The target is a response regulatory domain-containing protein from Actinomycetota.

Target sequence: MARDFTQSPVRVVIVDDHRLFVDALALLLGHDERLDVIGTASDGPTAIDLAVDGNAEVAVIDVRMPEVDGIETAKRLKKRSPETSVILVTGLDEPQIAVQAKEAGAVALLKKGALHDQLKEAIIAAASSRQLTKN

Starting nanobody binder, numbered sequentially along the chain: QVQLVESGGGLVQPGGSLRLSCAASGIISRIHRAGWYRQAPGKQRELVARSITGLPPRYADSVKGRFTISRDNDKSTVYLQMNSLKPEDTAVYYCNILAELGDSRGYRRSWGQGTQVTVSS

The two are predicted to dock like this:
């Protein structure tokens, strides 16, 4: 049976150390009734606790953060909550980030400039893949 | 972590009015999004009204023109004014807030436990 995301929205956390960017993403995603932003975090350790405690289905994580970066955060989150899909986001165009993102188990790596056009459907696609594996 | 407490529900006749309140028990520094949802017996929970900072409020078609969402920033409280109530508005009403709490780092979404609204003659 297909999930009706408007009745059962995807639980999303947003992780980025830049306040204005977090606010913009929360606004963008908040317009979509298929999505439920359950919280935001400015650092990796807080993000992991938030995602685990909130039973997040998708975590949107900035690659570049101080102390514990987004790649390491993704690795730790996958250990603590394997059911949470990770979408990594980068402002950088570096080929090694794509390799690192795949090795961290991220389901997608998006450029910050593309988020307005791509992020909502990437989240829905990630959540739809989880539903298929339950069958 | 903040607890949300809804109040203002009750029994009312068709055509009457109620004002629901959703008050935070902790320190809230900034509300990003507030919403009211309802769930009638045997039905799925549905969005009734939503307020996102910087945008006009949105309403379910079934309540447009009758319900108004508002905020009182000084009291960290969100309201739902419900006018011209109908039997089909009977439900448990839940508030939902995405807000930055005191010294917390980031926004947190919280649900209230709900308040019953019953519209019957």

All structures and binding effects described here are predicted by computation, and none has been measured.

## Design 1

The binder's CDR3 receives phenylalanine in place of Leu98 and glutamate in place of Arg109. Leu98 rests on target Val37, while Arg109 forms a salt bridge with target Asp36 and holds Ile38 through packing and a backbone hydrogen bond.

The swaps are predicted to make the nanobody bind better, and this becomes the parent sequence. Phe98 covers both Val37 and Ile38. Glu109 keeps the Ile38 contacts and pairs with target Arg11, although it lies near the like-charged Asp36. The pose shifts, and binder Arg50 now pairs with Asp36. Wider hydrophobic contact and rearranged charge pairs may both contribute.

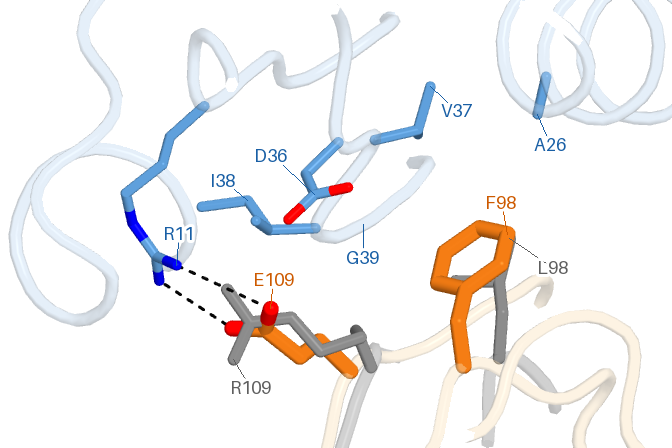
Phe98 and Glu109 near target Arg11, Asp36, Val37 and Ile38, with old side chains gray, new ones orange and target residues blue. Dashes in these pictures mark polar contacts in a single prediction; some don't hold up in repeat predictions, and the text doesn't count them.

## Design 2

The swaps are lysine in place of Arg33, tyrosine in place of both Ile52 and Phe98, and aspartate in place of Gly106. Arg33, in CDR1, pairs with target Asp36 and hydrogen-bonds to the Val37 backbone. Phe98 covers Val37 and Ile38, while the other two only graze the target.

These changes make predicted binding much weaker, with no reliable pose, so the parent sequence stays. Lysine keeps the charge but may be unable to make both of arginine's bonds, although any of the swaps could be responsible.

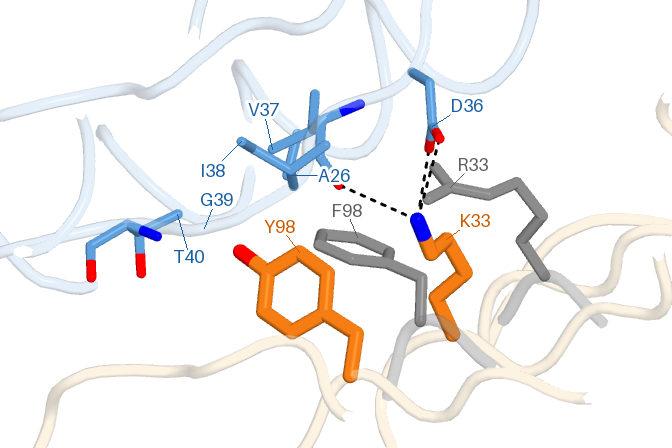
Lys33 and Tyr98 beside target Asp36, Val37 and Ile38.

## Design 3

This design has asparagine in place of both Arg33 and Glu109, leucine in place of Phe98, and glutamate in place of Arg108. Arg33 and Glu109 pair with target Asp36 and Arg11, respectively, and Phe98 lies over Val37 and Ile38. Arg108 bonds to the target's Thr40 backbone and leans on Leu50.

The variant's affinity is estimated to be far below that of the parent sequence. It cannot be placed with confidence and is dropped. Removing two salt bridges at once is a plausible cause.

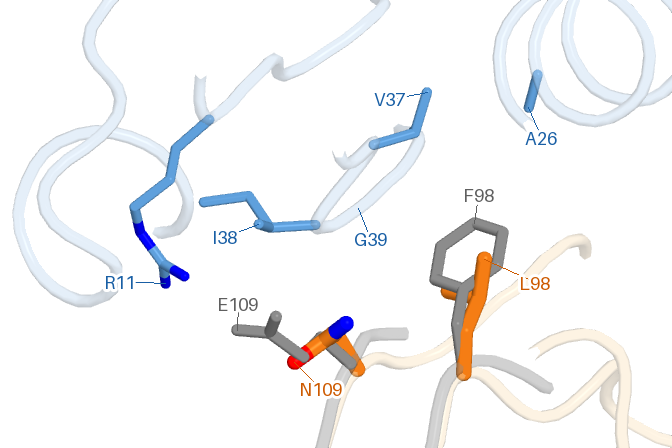
Asn109 and Leu98, overlaid on the parent's pose, near target Arg11, Val37 and Ile38.

## Design 4

The binder takes glutamine in place of Leu55, which touches target His31 from CDR2, and alanine in place of Arg108, which contacts target Thr40 and Leu50.

Under these swaps, predicted affinity falls sharply, no convincing complex emerges, and the parent sequence is kept. Alanine lacks arginine's reach and side-chain hydrogen bonding, and glutamine makes a greasy contact polar, so either could matter.

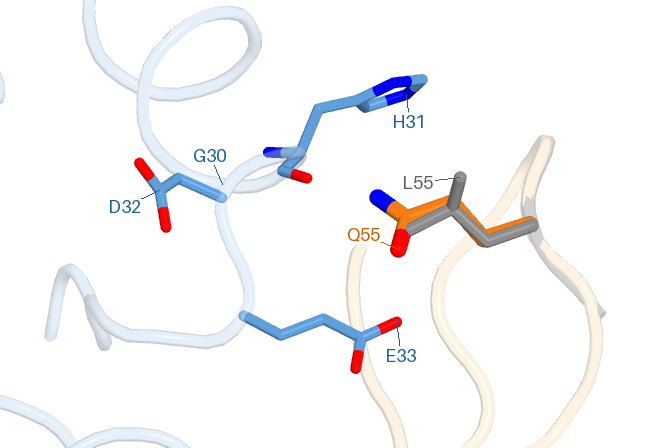
Gln55, overlaid on the parent's pose, near target Gly30, His31 and Glu33.

## Design 5

CDR3 receives tryptophan in place of both Arg105 and Tyr107. Arg105 only brushes target Thr40. Tyr107 lies against the target's helical Asp23 and Leu27, and its backbone hydrogen-bonds to Thr40.

The pair is predicted to make the nanobody bind better, giving a new parent sequence. Trp105 spreads over target Arg19, Val22, Thr40, Ala41 and Ser42. Trp107 keeps the backbone bonds, hydrogen-bonds to Asp23 and packs against Ala26, Leu27 and Thr40. Binder His32 also gains contact with target Gly30. The large rings probably bury more surface between helix and strand, but their contributions cannot be separated.

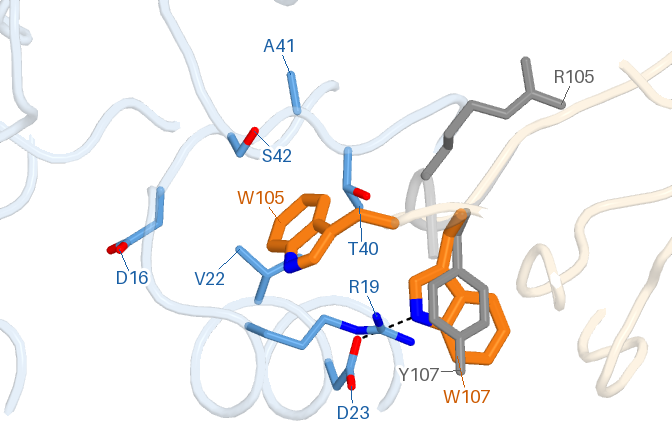
Trp105 and Trp107 among target Arg19, Val22, Asp23 and Thr40.

## Design 6

The swaps are alanine in place of Gly54, which skims target His31, and isoleucine in place of Phe98, which covers target Val37 and Ile38.

They make computed binding weaker and are not retained. Ala54 has no lasting contact, and Ile98 touches Asp36 instead of the two hydrophobic residues. Binder Trp107 picks up target Val37 and Gly39, but binder His32 loses Leu27 and Gly30. A smaller, branched side chain may fill this patch less well than a flat ring.

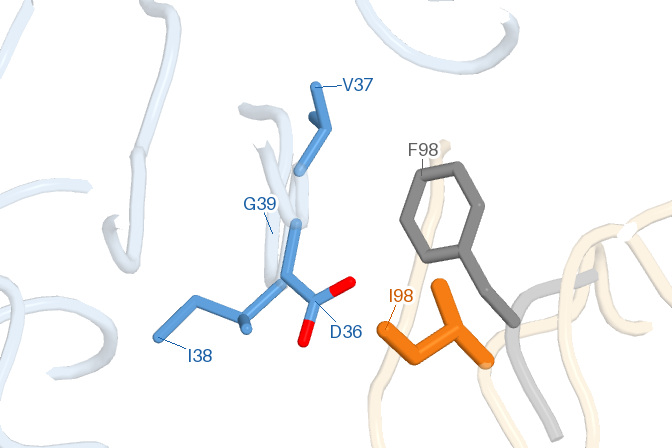
Ile98 beside target Asp36, Val37 and Ile38.

## Design 7

This design has lysine in place of Arg58, valine in place of Phe98, phenylalanine in place of Trp105 and threonine in place of Trp107. Arg58 hydrogen-bonds to target Thr6, Phe98 covers Val37 and Ile38, and the tryptophans span the target's Arg19 to Leu27 stretch and Thr40 region.

Estimated affinity is far lower than for the parent sequence, which stays. No dependable pose is found, perhaps because three aromatic side chains shrink together.

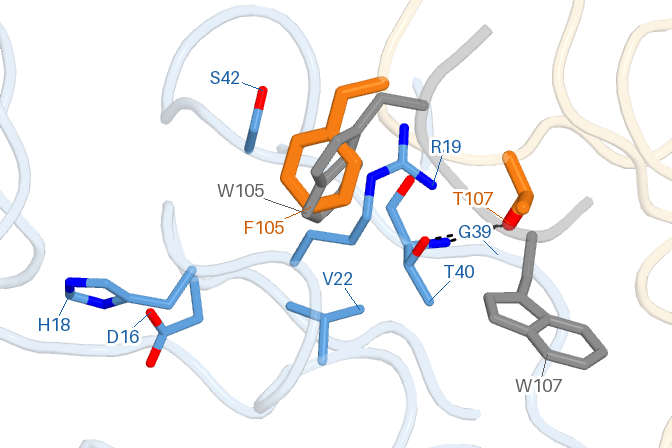
Phe105 and Thr107 near target Arg19, Val22 and Thr40.

## Design 8

The binder takes phenylalanine in place of His32 and arginine in place of Glu100. His32 touches target Leu27 and Gly30 and bonds to the Gly30 backbone. Glu100 pairs with target Arg19 but sits near the like-charged Asp23.

Predicted affinity holds roughly steady, and the parent sequence is unchanged. Phe32 gives up the hydrogen bond but adds packing on His31. Arg100 pairs with Asp23 and now faces a like charge in Arg19, while binder Trp107 loses target Ala26. The gains and losses seem to cancel.

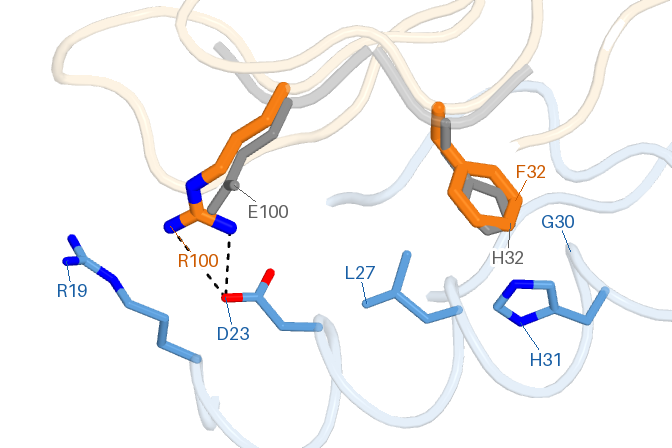
Phe32 and Arg100 near target Arg19, Asp23, Leu27, Gly30 and His31.

## Design 9

The swaps are serine in place of Arg33, which grips target Asp36 and Val37, and leucine in place of Trp107, which contacts target Asp23, Ala26, Leu27 and Thr40.

They are predicted to make the nanobody bind far worse, without a credible pose, and are discarded. Serine cannot form the salt bridge, and leucine offers neither a broad ring nor a side-chain hydrogen bond, so two anchors probably weaken together.

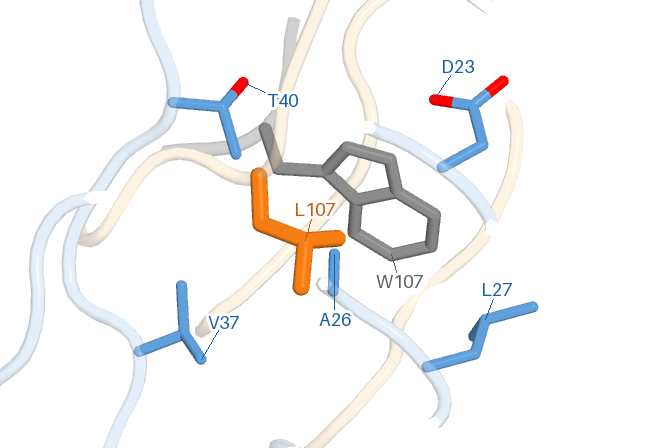
Leu107, overlaid on the parent's pose, near target Asp23, Ala26, Leu27 and Thr40.

## Design 10

This design has histidine in place of Arg30, glycine in place of Arg33, aspartate in place of Ser104 and tyrosine in place of Arg108. Arg30 grazes target Leu27, and Ser104 has no regular partner. Arg33 holds target Asp36 and Val37, and Arg108 holds Thr40 and Leu50.

The combination makes modelled binding much weaker and leaves the pose unresolved, so the parent sequence stands. Losing the two well-connected arginines is the likeliest explanation.

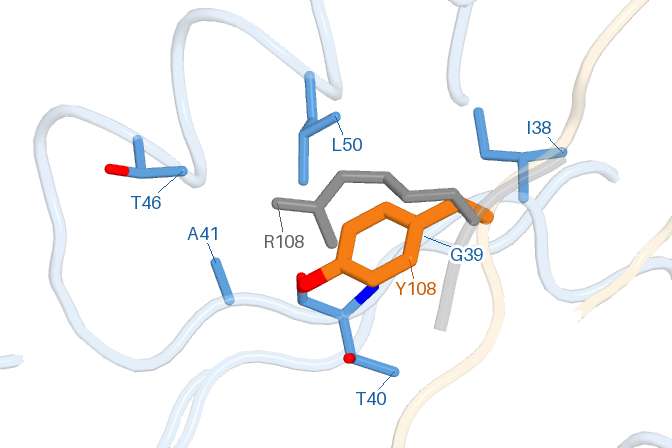
Tyr108, overlaid on the parent's pose, near target Thr40, Thr46 and Leu50.

## Design 11

The binder takes glycine in place of Ser29, phenylalanine in place of His32, arginine in place of Glu100 and glutamate in place of Ser104. Neither serine makes a stable contact. His32 touches target Leu27 and Gly30, and Glu100 pairs with target Arg19.

The variant's affinity is estimated to exceed that of the parent sequence, which it replaces. Phe32 packs on Leu27, Gly30 and His31, and Arg100 pairs with Asp23, this time without crowding Arg19. Binder Leu55 loses target His31, and binder Trp105 loses target Ala41. Only Gly29 and Glu104 distinguish this from design 8, and neither steadily touches the target, so any benefit is presumably indirect, perhaps through loop shape or charge.

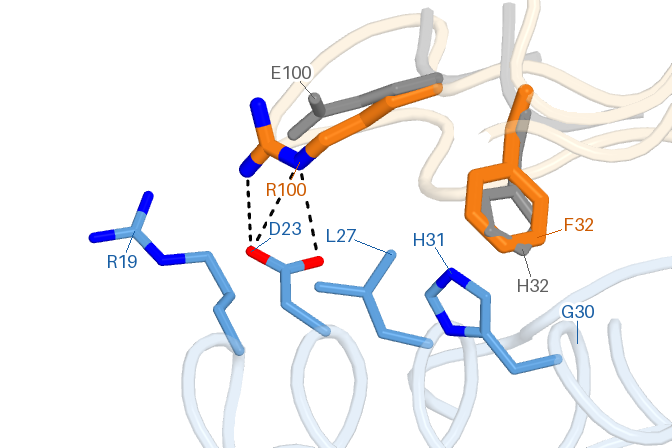
Phe32 and Arg100 with target Arg19, Asp23, Leu27, Gly30 and His31.

## Design 12

The swaps are valine in place of Thr53, whose backbone hydrogen-bonds to target His31, and alanine in place of Gly102, which has no consistent contact.

Under this pair, computed affinity barely moves, and the parent sequence is retained. Val53 keeps the bond, as expected for a main-chain interaction, and Ala102 remains unengaged.

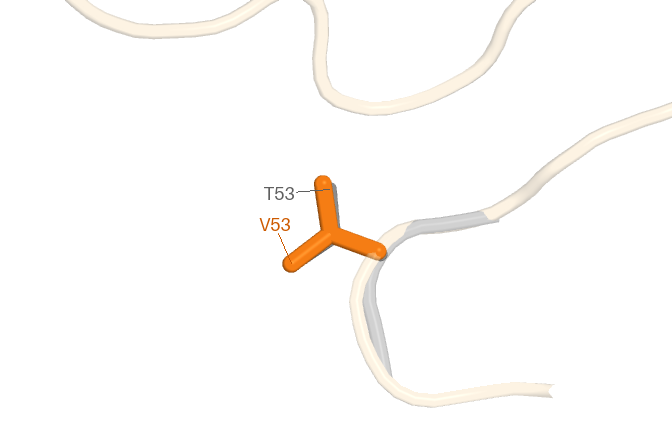
Val53, with no target residue near enough to be drawn.

## Design 13

This design has glutamine in place of Arg33, phenylalanine in place of Leu55, asparagine in place of Asp103 and leucine in place of Gly106. Arg33 binds target Asp36 and Val37, and Leu55 now rests on target Glu33. Gly106 brushes target Thr40, while Asp103 has no fixed partner.

The swaps are predicted to make the nanobody bind far worse, with no trustworthy pose, and are set aside. Neutral glutamine cannot replace the salt bridge, and the added bulk elsewhere may also interfere.

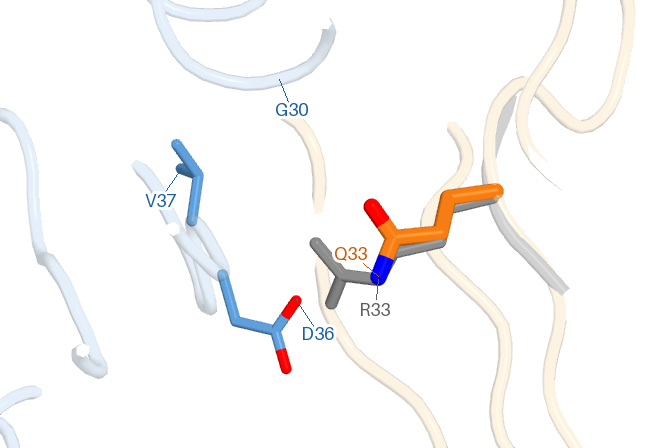
Gln33, overlaid on the parent's pose, near target Gly30, Asp36 and Val37.

## Design 14

CDR1 receives threonine in place of Phe32, which covers target Leu27, Gly30 and His31, and tyrosine in place of Arg33, the partner of target Asp36 and Val37.

This makes predicted binding much weaker, the placement becomes uncertain, and the parent sequence stays. The loop probably loses its grip on both helix and strand.

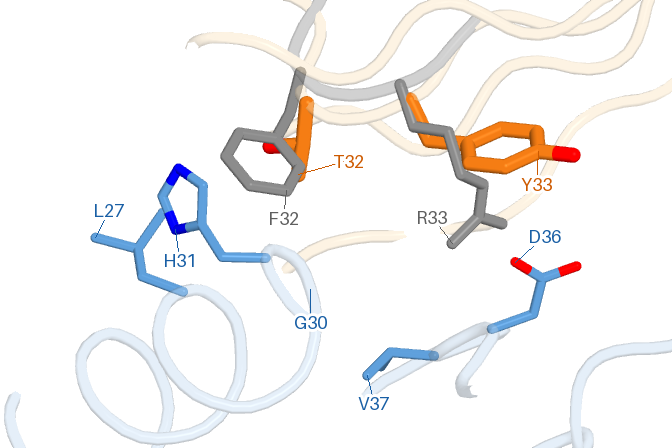
Thr32 and Tyr33, overlaid on the parent's pose, near target Leu27, His31, Asp36 and Val37.

## Design 15

The swaps are serine in place of Phe32, which lies on target Leu27, Gly30 and His31, and methionine in place of Trp105, which in this parent only grazes target Thr40.

Estimated affinity is far below that of the parent sequence, and the variant, lacking a clear pose, is dropped. Since Trp105 makes so little contact, losing the ring at position 32 seems the likelier cause, though it is not tested alone.

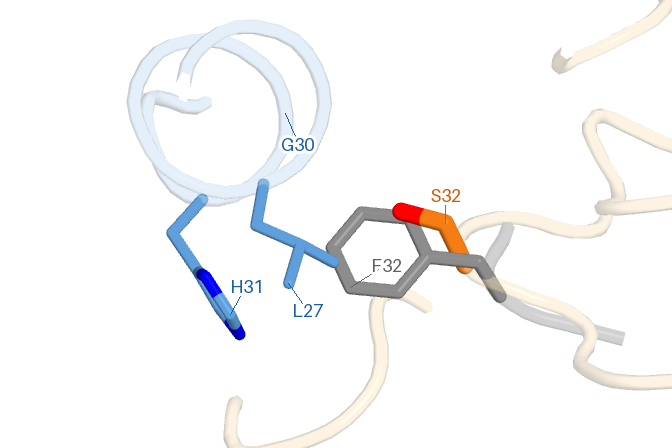
Ser32, overlaid on the parent's pose, near target Leu27, Gly30 and His31.

## Design 16

The binder takes asparagine in place of Arg50, tryptophan in place of Arg58, glutamine in place of Trp105 and methionine in place of Arg108. Arg50 pairs with target Asp36, and Arg58 pairs with target Glu33 and touches Thr6. Trp105 skims target Thr40, while Arg108 contacts Thr40 and Leu50.

Under these swaps, predicted affinity drops steeply, no pose is well supported, and the parent sequence is kept. Stripping three arginines, two of them in salt bridges, probably suits this acidic surface poorly.

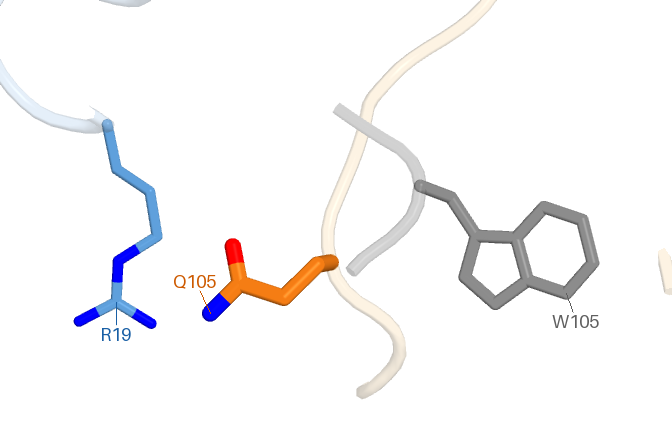
Gln105, overlaid on the parent's pose, near target Arg19.

## What the predictions favor

The best sequence is design 11, which accumulates the swaps of designs 1, 5 and 11. It has a confidently modelled interface and is predicted to bind far better than the starting nanobody.

Final sequence: QVQLVESGGGLVQPGGSLRLSCAASGIIGRIFRAGWYRQAPGKQRELVARSITGLPPRYADSVKGRFTISRDNDKSTVYLQMNSLKPEDTAVYYCNIFARLGDEWGWRESWGQGTQVTVSS

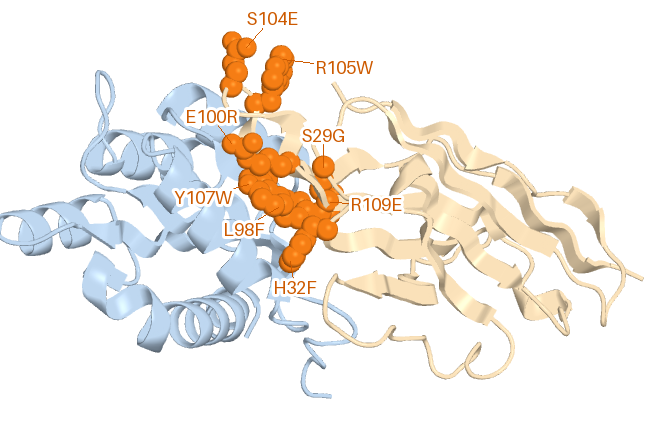
The final complex, with the target pale blue, the binder pale orange and side chains that differ from the start as orange spheres.

The predictions favor aromatic rings at three binder positions: Phe32 on target Leu27, Gly30 and His31, Phe98 on Val37 and Ile38, and Trp107 between the helix and Thr40. They also favor complementary charges, with binder Arg33 and Arg50 at target Asp36, Arg58 at Glu33, Arg100 at Asp23 and Glu109 at Arg11. Binder Arg108 supplies a long side chain that reaches target Leu50 and bonds to the Thr40 backbone. The backbones of binder residues 107 and 109 pair with the target strand at Thr40 and Ile38.

Binder positions 53 and 102 appear to tolerate small swaps. The changes to avoid are replacing Arg33 or Arg108 and putting non-aromatic side chains at 32, 98 or 107. Every design that introduces one of these is predicted to bind worse, although each carries other swaps too, so the importance of any single residue remains an inference.